# Redesigning a minibinder against a VOC family protein

The target is a VOC family protein from Bacteroidota.

Target sequence: MLFNFKVEFHQPFPDPYFKFNEAVSFVINCKDQDEVDYYWEALTSNGGEEGPCGWCKDKYGLSWQVIPIEYYELVNSEDPAVREKAMKTTMMQTKIILSELK

Starting binder: MKLKEEDFRPEIIEGKDEDGKERYRINIYLPDGASIENSKLAGTLEQAKEYLYVVVKILIDLFNEFDEKN

Here is the predicted structure of the unmutated complex.
């Protein structure tokens, strides 16, 4: 175990010692569309905000990317037609929808 | 399911930035198989620990609240 400590949030949250900006964000790597749908909705509902190309913000203003693993395979495909379709389609999306990229 | 702090498998990963300076980032595995990483180096070890703390607490709050409502 690389990291094991007990942590307790003080209120209000987020803690004023933590400052988030667009240079600091987190990626959720999902195994399939069902996981993408779950995490996207959990992050963007109730005060969150959808963004483009798999980006979103939660109600605390923290930036996330919700990315299905297959997306990486498509945009890094050796087939230029596959790469181009995946990249162009993703530019038109908010939540990534895998079936549209193929 | 109700997420608890113990359900997460955190890692702190050491690397170097463009200037060769030691930097740290985080990786967290959830019980369903999803993984979370910061998109850029977190900076110091203390910053990485702070990011782990904040991310885990945010996820517990957001996802447990969402699961209760849905």
């Amino acid at each position: 175990m690389l990291f094991n400590f007990k942590v307790e949030f003080h209120q209000p949250f987020p803690d004023p010692y933590f400052k988030f900006n667009e240079a600091v964000s987190f990626v959720i790597n999902c195994k399939d569309q069902d996981e993408v749908d779950y995490y996207w909705e959990a992050l963007t509902s109730n005060g969150g905000e959808e963004g483009p190309c798999g980006w979103c913000k939660d109600k605390y203003g923290l930036s996330w990317q919700v990315i299905p693993i297959e997306y990486y395979e498509l945009v890094n495909s050796e087939d230029p037609a596959v790469r181009e379709k995946a990249m162009k389609t993703t530019m038109m999306q908010t939540k990534i929808i895998l079936s549209e990229l193929k | 399911m109700k997420l608890k702090e113990e359900d997460f498998r955190p890692e702190i990963i050491e690397g170097k930035d463009e200037d060769g300076k030691e930097r740290y980032r985080i990786n967290i595995y959830l019980p369903d198989g999803a993984s979370i990483e910061n998109s850029k180096l977190a900076g110091t070890l203390e910053q990485a620990k702070e990011y782990l703390y904040v991310v885990v607490k945010i996820l517990i709050d957001l996802f447990n609240e969402f699961d209760e409502k849905n």

All structures and binding effects here are computed, and it would take experiments to confirm them.

## Y53->E + D67->Q

Both swaps sit in the binder's helix, where Y53 rests against target F5 and V7, and D67 lies against target Y38 and hydrogen bonds to it. Of the two, the starting design and this variant, neither is predicted to be the better binder, so the start remains our baseline.

The pose shifts and E53 makes no lasting contact, while Q67 keeps the hydrogen bond. Binder D32 settles against target Y39 and binder K69 bonds to target N46, which may offset the lost ring.

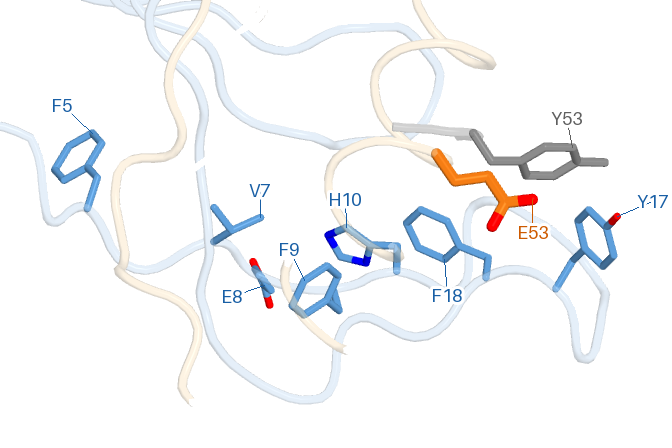
Y53->E near target F5, V7 and F9, with the old side chain in gray, the new one in orange and target residues in blue. Each close-up shows one of several predicted models, with close polar atoms joined by dashes; the description keeps to bonds found in a majority of the models.

## V54->L

V54, in the binder's helix, touches target F20. With V54->L, the modelled complex holds about as well as before, and the baseline stays.

Leucine meets the same ring and finds no new partner, so its extra carbon seems to be accommodated without adding much.

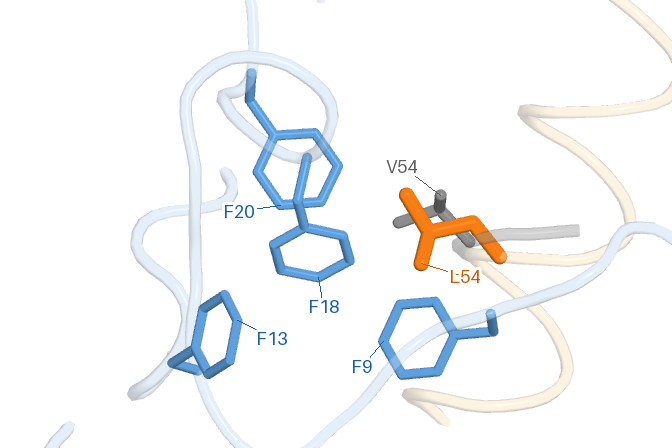
V54->L among target F9, F13, F18 and F20.

## E37->S + K49->R

Binder E37 lies in the third strand, pairing backbone to backbone with target V27 and also hydrogen bonding to target N29. Binder K49, in the helix, only grazes target F5. Predicted affinity shows no real departure from the baseline, and neither swap is kept.

S37 preserves the strand pairing but loses N29, and R49 has no steady partner. The pose shifts, bringing binder M1 onto target Y38 and Y39, and binder V54 onto target Y17. The backbone bond probably matters more at 37 than the side chain does.

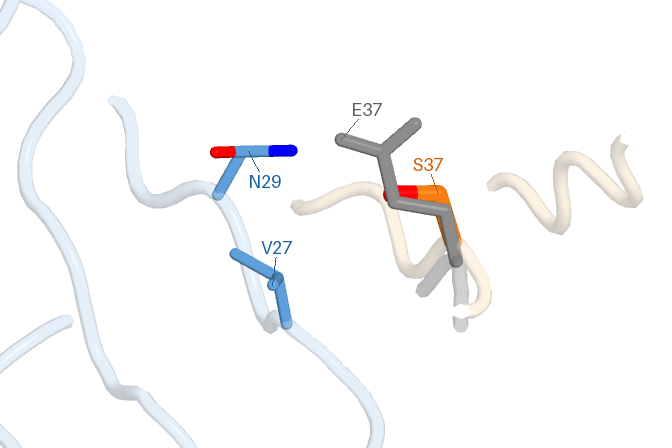
E37->S beside target V27 and N29.

## I36->P + Y51->E + E65->Q

I36, in the binder's third strand, contacts target F26 and I28. In the binder's helix, Y51 leans on target V24 and F26, while E65 hydrogen bonds to target N46 and forms a salt bridge with target K59. In this variant, the binder's predicted hold is far weaker, and it is discarded.

There is no reliable pose to inspect. Proline lacks an amide hydrogen and could distort the pairing strand, and glutamine cannot form a salt bridge, but these swaps arrive together and none can be singled out.

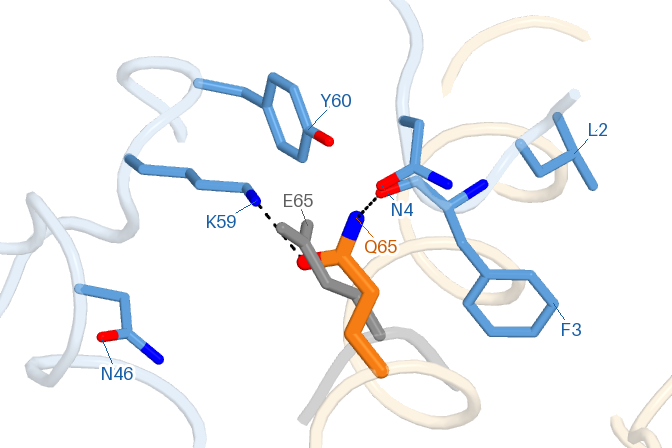
E65->Q near target N46, K59 and Y60.

## Y53->E + V54->L

These neighbours in the binder's helix touch target F5 and V7 (Y53) and target F20 (V54). The pair is predicted to be neutral for binding and is not carried forward.

In the shifted pose, neither new side chain keeps a steady contact. That this costs so little suggests that these contacts with the target's loops are secondary.

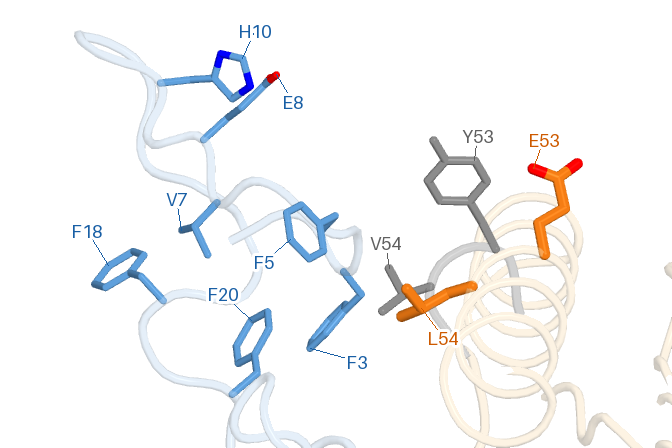
Y53->E + V54->L with target F5, V7, F18 and F20.

## E5->N + I12->A + F66->A

Binder E5 is a loop residue with no regular partner, and I12, in the first strand, just brushes target L2. Binder F66, late in the helix, covers Y38, E41 and A42 on a target helix. Between baseline and variant, the better predicted binder is the baseline, which stays.

The variant cannot be placed on the target with confidence. Losing the F66 ring is the natural suspect, since alanine could hardly cover that surface, though I12->A might also loosen the binder's own fold.

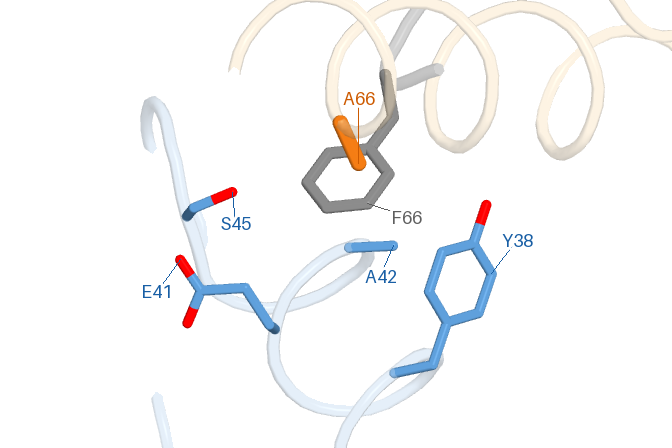
F66->A opposite target Y38, E41, A42 and S45.

## P10->A + F63->H

P10, in the binder's first strand, touches target F3, and binder F63 reaches from the helix to target Y39, A42 and L43. After these swaps, the complex is expected to hold much as before, leaving the baseline in place.

A10 only skims target F3 and F5. H63 trades the old contacts for packing and a hydrogen bond with target Y38. The pose moves and picks up contacts that may compensate, including binder V55 with target W64.

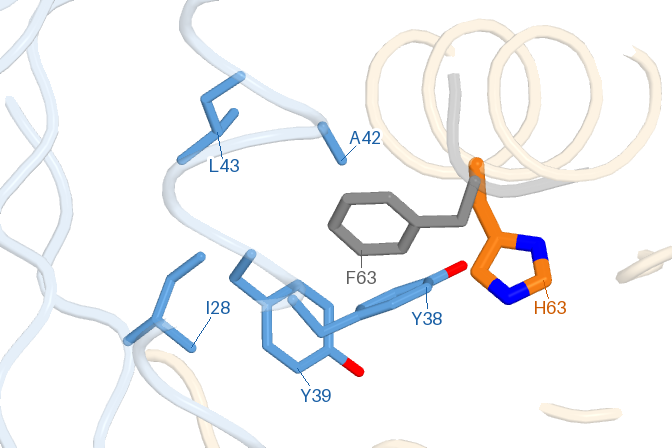
F63->H among target Y38, Y39, A42 and L43.

## E5->L + P10->R

Binder E5 has no stable contact from its loop, while binder P10 sits against target F3. Computed affinity is about level with the baseline, so both swaps are dropped.

Neither L5 nor R10 engages the target consistently. With alanine also tolerated at 10, the proline's contact looks dispensable.

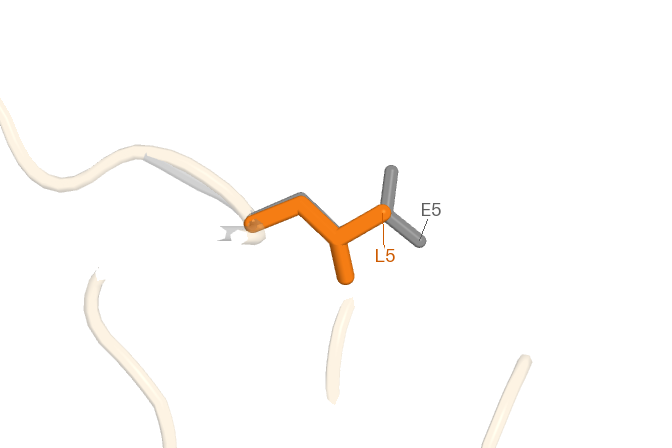
E5->L, with the old binder laid onto the new pose and no target residue near enough to draw.

## E37->V

Binder E37 pairs with the backbone of target V27 and hydrogen bonds to target N29. With valine here, the binder's modelled hold is essentially unchanged, as is the baseline.

V37 keeps the pairing and exchanges the N29 bond for packing against V27. Elsewhere, binder E5, I12 and L52 meet target F9, F5 and V7 respectively. Glutamate, serine and valine all serve, as you would expect of a position that works mainly through its backbone.

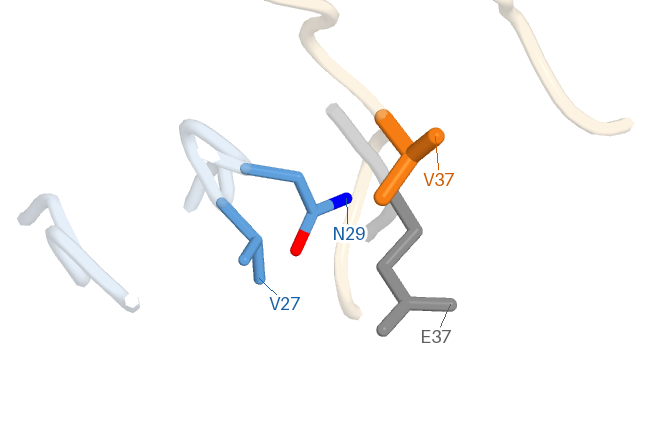
E37->V beside target V27 and N29.

## Y51->E

Y51, in the binder's helix, lies against target V24 and F26. On its own, Y51->E is predicted to be strongly favorable for binding, and it becomes the new baseline.

E51 still touches F26 but leaves V24, and binder D32 gains packing against target Y39. These contacts do not explain so large a gain; perhaps the tyrosine is too bulky to let the binder seat well. The result also points to I36->P, E65->Q or the combination as the trouble in the earlier triple swap.

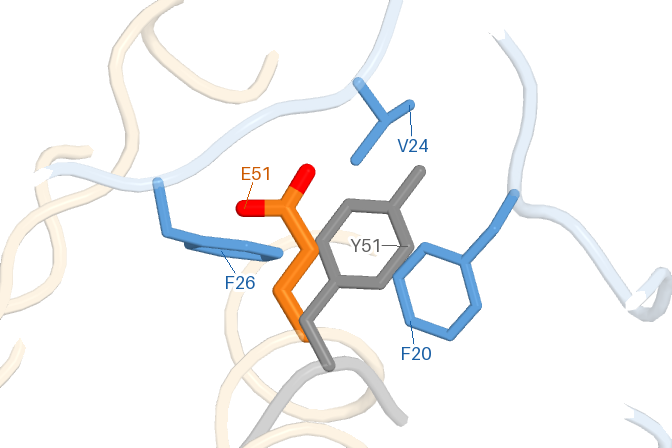
Y51->E next to target F20, V24 and F26.

## I36->T

In the new baseline, binder I36 in the pairing strand rests on target I28. Of the two designs, the baseline is predicted to bind better, so isoleucine stays.

T36 keeps I28, reaches target W64 and hydrogen bonds to the backbone of target V27. Other contacts rearrange: some appear, but binder E51, F63 and D67 lose their packing on target F26, L43 and Y38 respectively. A hydroxyl is probably a poor fit in this nonpolar spot, even with a bond to make.

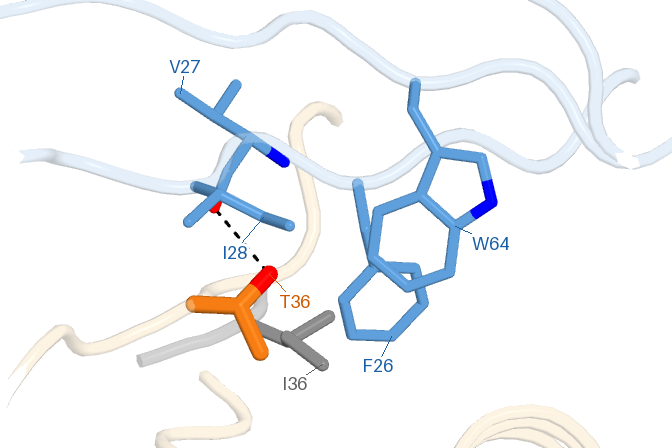
I36->T among target F26, V27, I28 and W64.

## A34->G

A34, early in the binder's third strand, sets its methyl against target Y39. Owing to A34->G, the modelled complex weakens, and the swap is rejected.

Glycine only grazes target N29 and E35, and binder D32 also loses its packing against Y39. The methyl likely anchors this corner, and glycine's flexibility may loosen the strand as well.

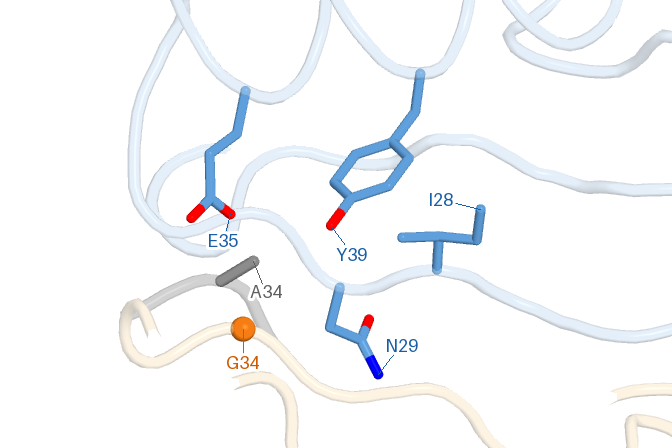
A34->G near target I28, N29, E35 and Y39.

## I13->T + S35->T + F63->L

Binder I13, in the first strand, has no steady contact. Binder S35 pairs with the backbone of target N29, and binder F63 meets target Y39, A42 and L43. Predicted affinity improves on the baseline, and all three swaps are carried forward.

T13 stays off the interface, T35 keeps the pairing, and L63 now sits against target Y38 and Y39. Threonine's preference for strands may steady the binder's sheet, or leucine may fit the tyrosines better; the credit cannot be divided.

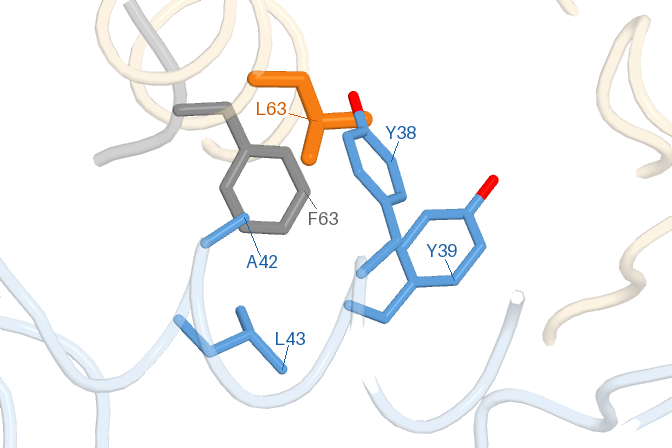
F63->L with target Y38, Y39, A42 and L43.

## E5->R + L62->M

Binder E5 still has no steady partner, while L62, in the binder's helix, lies along target D58 and K59. The variant's predicted hold is about the same, and the baseline stands.

R5 finds no partner either. M62 keeps D58 and exchanges K59 for target L43 and Y60, apparently an even trade for a flexible nonpolar side chain.

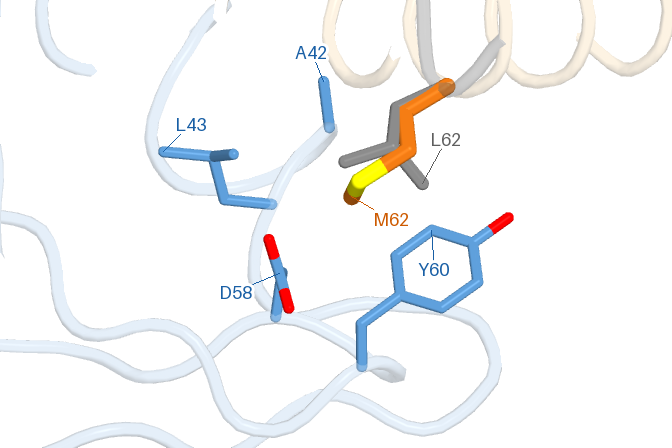
L62->M near target L43, D58 and Y60, with the old binder laid onto the new pose.

## I36->V + K57->S

Binder I36 contacts target I28, and K57, in the binder's helix, lies against target F9. Together the swaps are predicted to favor binding, and this variant takes over as the baseline.

V36 keeps I28, S57 only brushes target V7, and binder K49 loses its contact with target F5, so added contact does not explain the gain. Either swap could be responsible. Still, valine has nearly threonine's shape, which supports the idea that polarity, more than size, is the problem with T36.

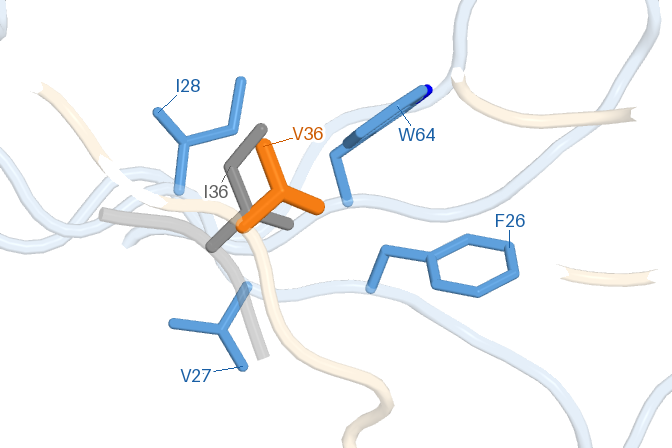
I36->V among target F26, V27, I28 and W64.

## V55->A + F66->Y

In the binder's helix, V55 touches target F26 and W64, and F66 covers target Y38, E41 and A42. Neither variant nor baseline is the clearly better binder in the prediction, so the baseline is retained.

A55 keeps only F26, while Y66 covers the same patch as phenylalanine. The pose shifts and binder I58 reaches W64, perhaps making up for the smaller side chain at 55.

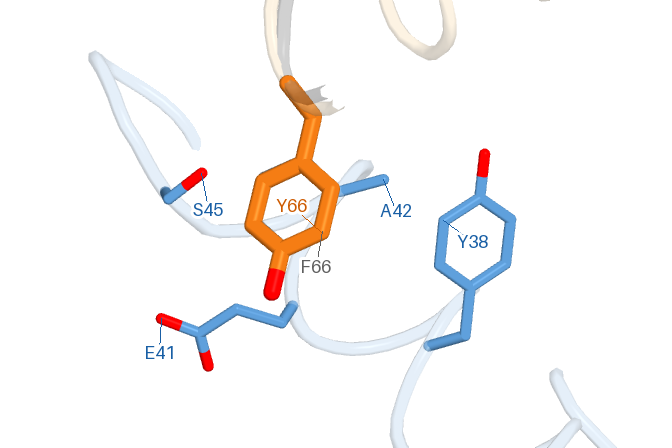
F66->Y against target Y38, E41, A42 and S45, with the old binder laid onto the new pose.

## R9->K

R9, in the binder's first strand, makes no persistent contact with the target. With R9->K, the computed complex is about as stable as before, and the swap is not kept.

Lysine makes no such contact either, and it preserves the charge, so there is little reason to expect a change.

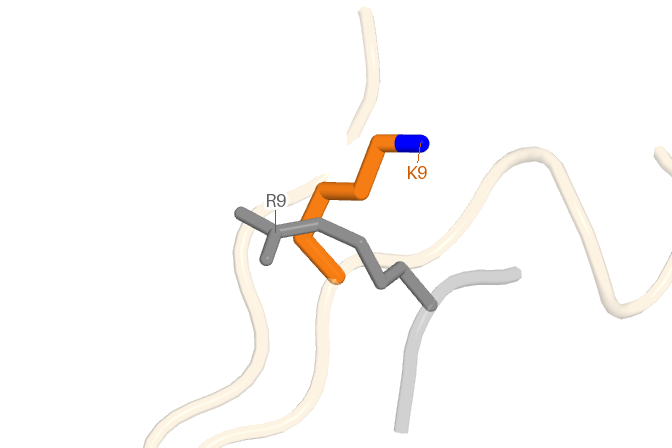
R9->K, with no target residue close enough to draw.

## V54->L + L62->V + F66->Y

All three lie in the binder's helix: V54 meets target F20, L62 meets target D58 and K59, and F66 meets target Y38, E41 and A42. Predicted affinity does not depart appreciably from the baseline, which stays.

L54 spreads over target P14, F20, F26 and L62. Binder V62 moves to target L43, and Y66 keeps its patch. Binder E65 now only leans on target N46, while binder K69 takes up a hydrogen bond to it. The wider reach of L54 may be offset by the shorter V62, though leucine at 54 has brought no gain in any variant.

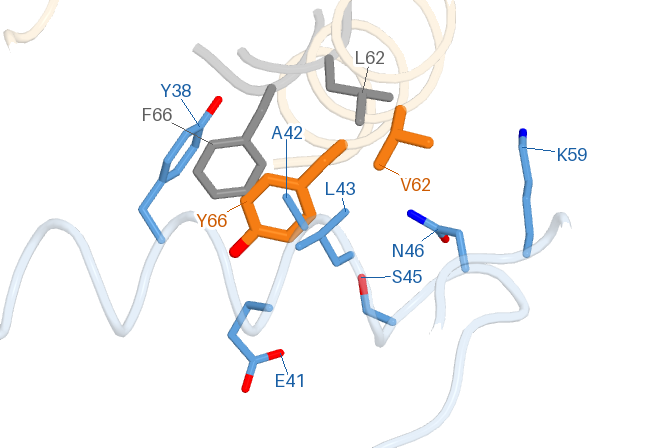
F66->Y and L62->V with target Y38, E41, A42, L43 and K59.

## The final design

The best design carries I13->T + S35->T + I36->V + Y51->E + K57->S + F63->L. It is predicted to bind far better than the start, with a confidently modelled interface.

Final binder: MKLKEEDFRPEITEGKDEDGKERYRINIYLPDGATVENSKLAGTLEQAKEELYVVVSILIDLLNEFDEKN

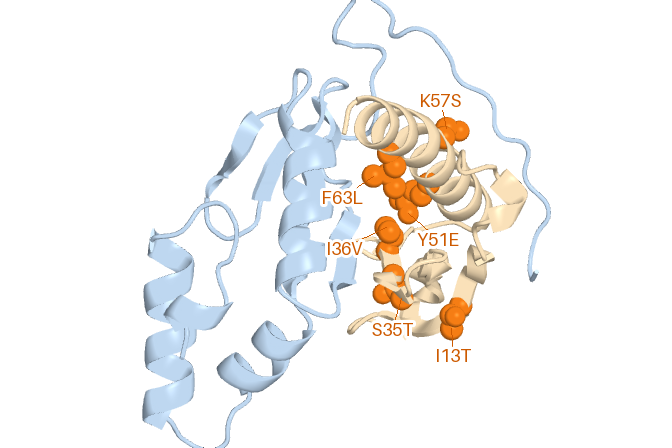
The final complex, with the target in pale blue, the binder in pale orange and side chains that differ from the start as orange spheres.

## What this target wants

The predictions favor a binder that pairs a strand with the target's and lays a helix alongside. Binder 35, 37 and 39 make backbone bonds to target N29, V27 and S25, and the side chain at 37 can vary. Position 36 is best kept nonpolar, valine or isoleucine, against target I28, and 34 should keep its methyl against target Y39.

In the binder's helix, glutamate in place of tyrosine at 51, beside target F26, is the clearest predicted gain. The favored design sets nonpolar side chains at 55, 58, 59 and 62 against target F26, W64 and the stretch from D58 to Y60, with some latitude in size at 55 and 62. It has leucine at 63 against target Y38 and Y39, and an aromatic ring at 66, where tyrosine also serves. Binder D61, E65 and D67 add polar links to target Y60, K59 and Y38, though none is tested alone.

The predictions argue against threonine at 36 and glycine at 34. Proline at 36, glutamine at 65 and alanine at 66 deserve caution, but appear only in combinations. The swaps tried at binder 9, 10, 53 and 54 offer no predicted gain.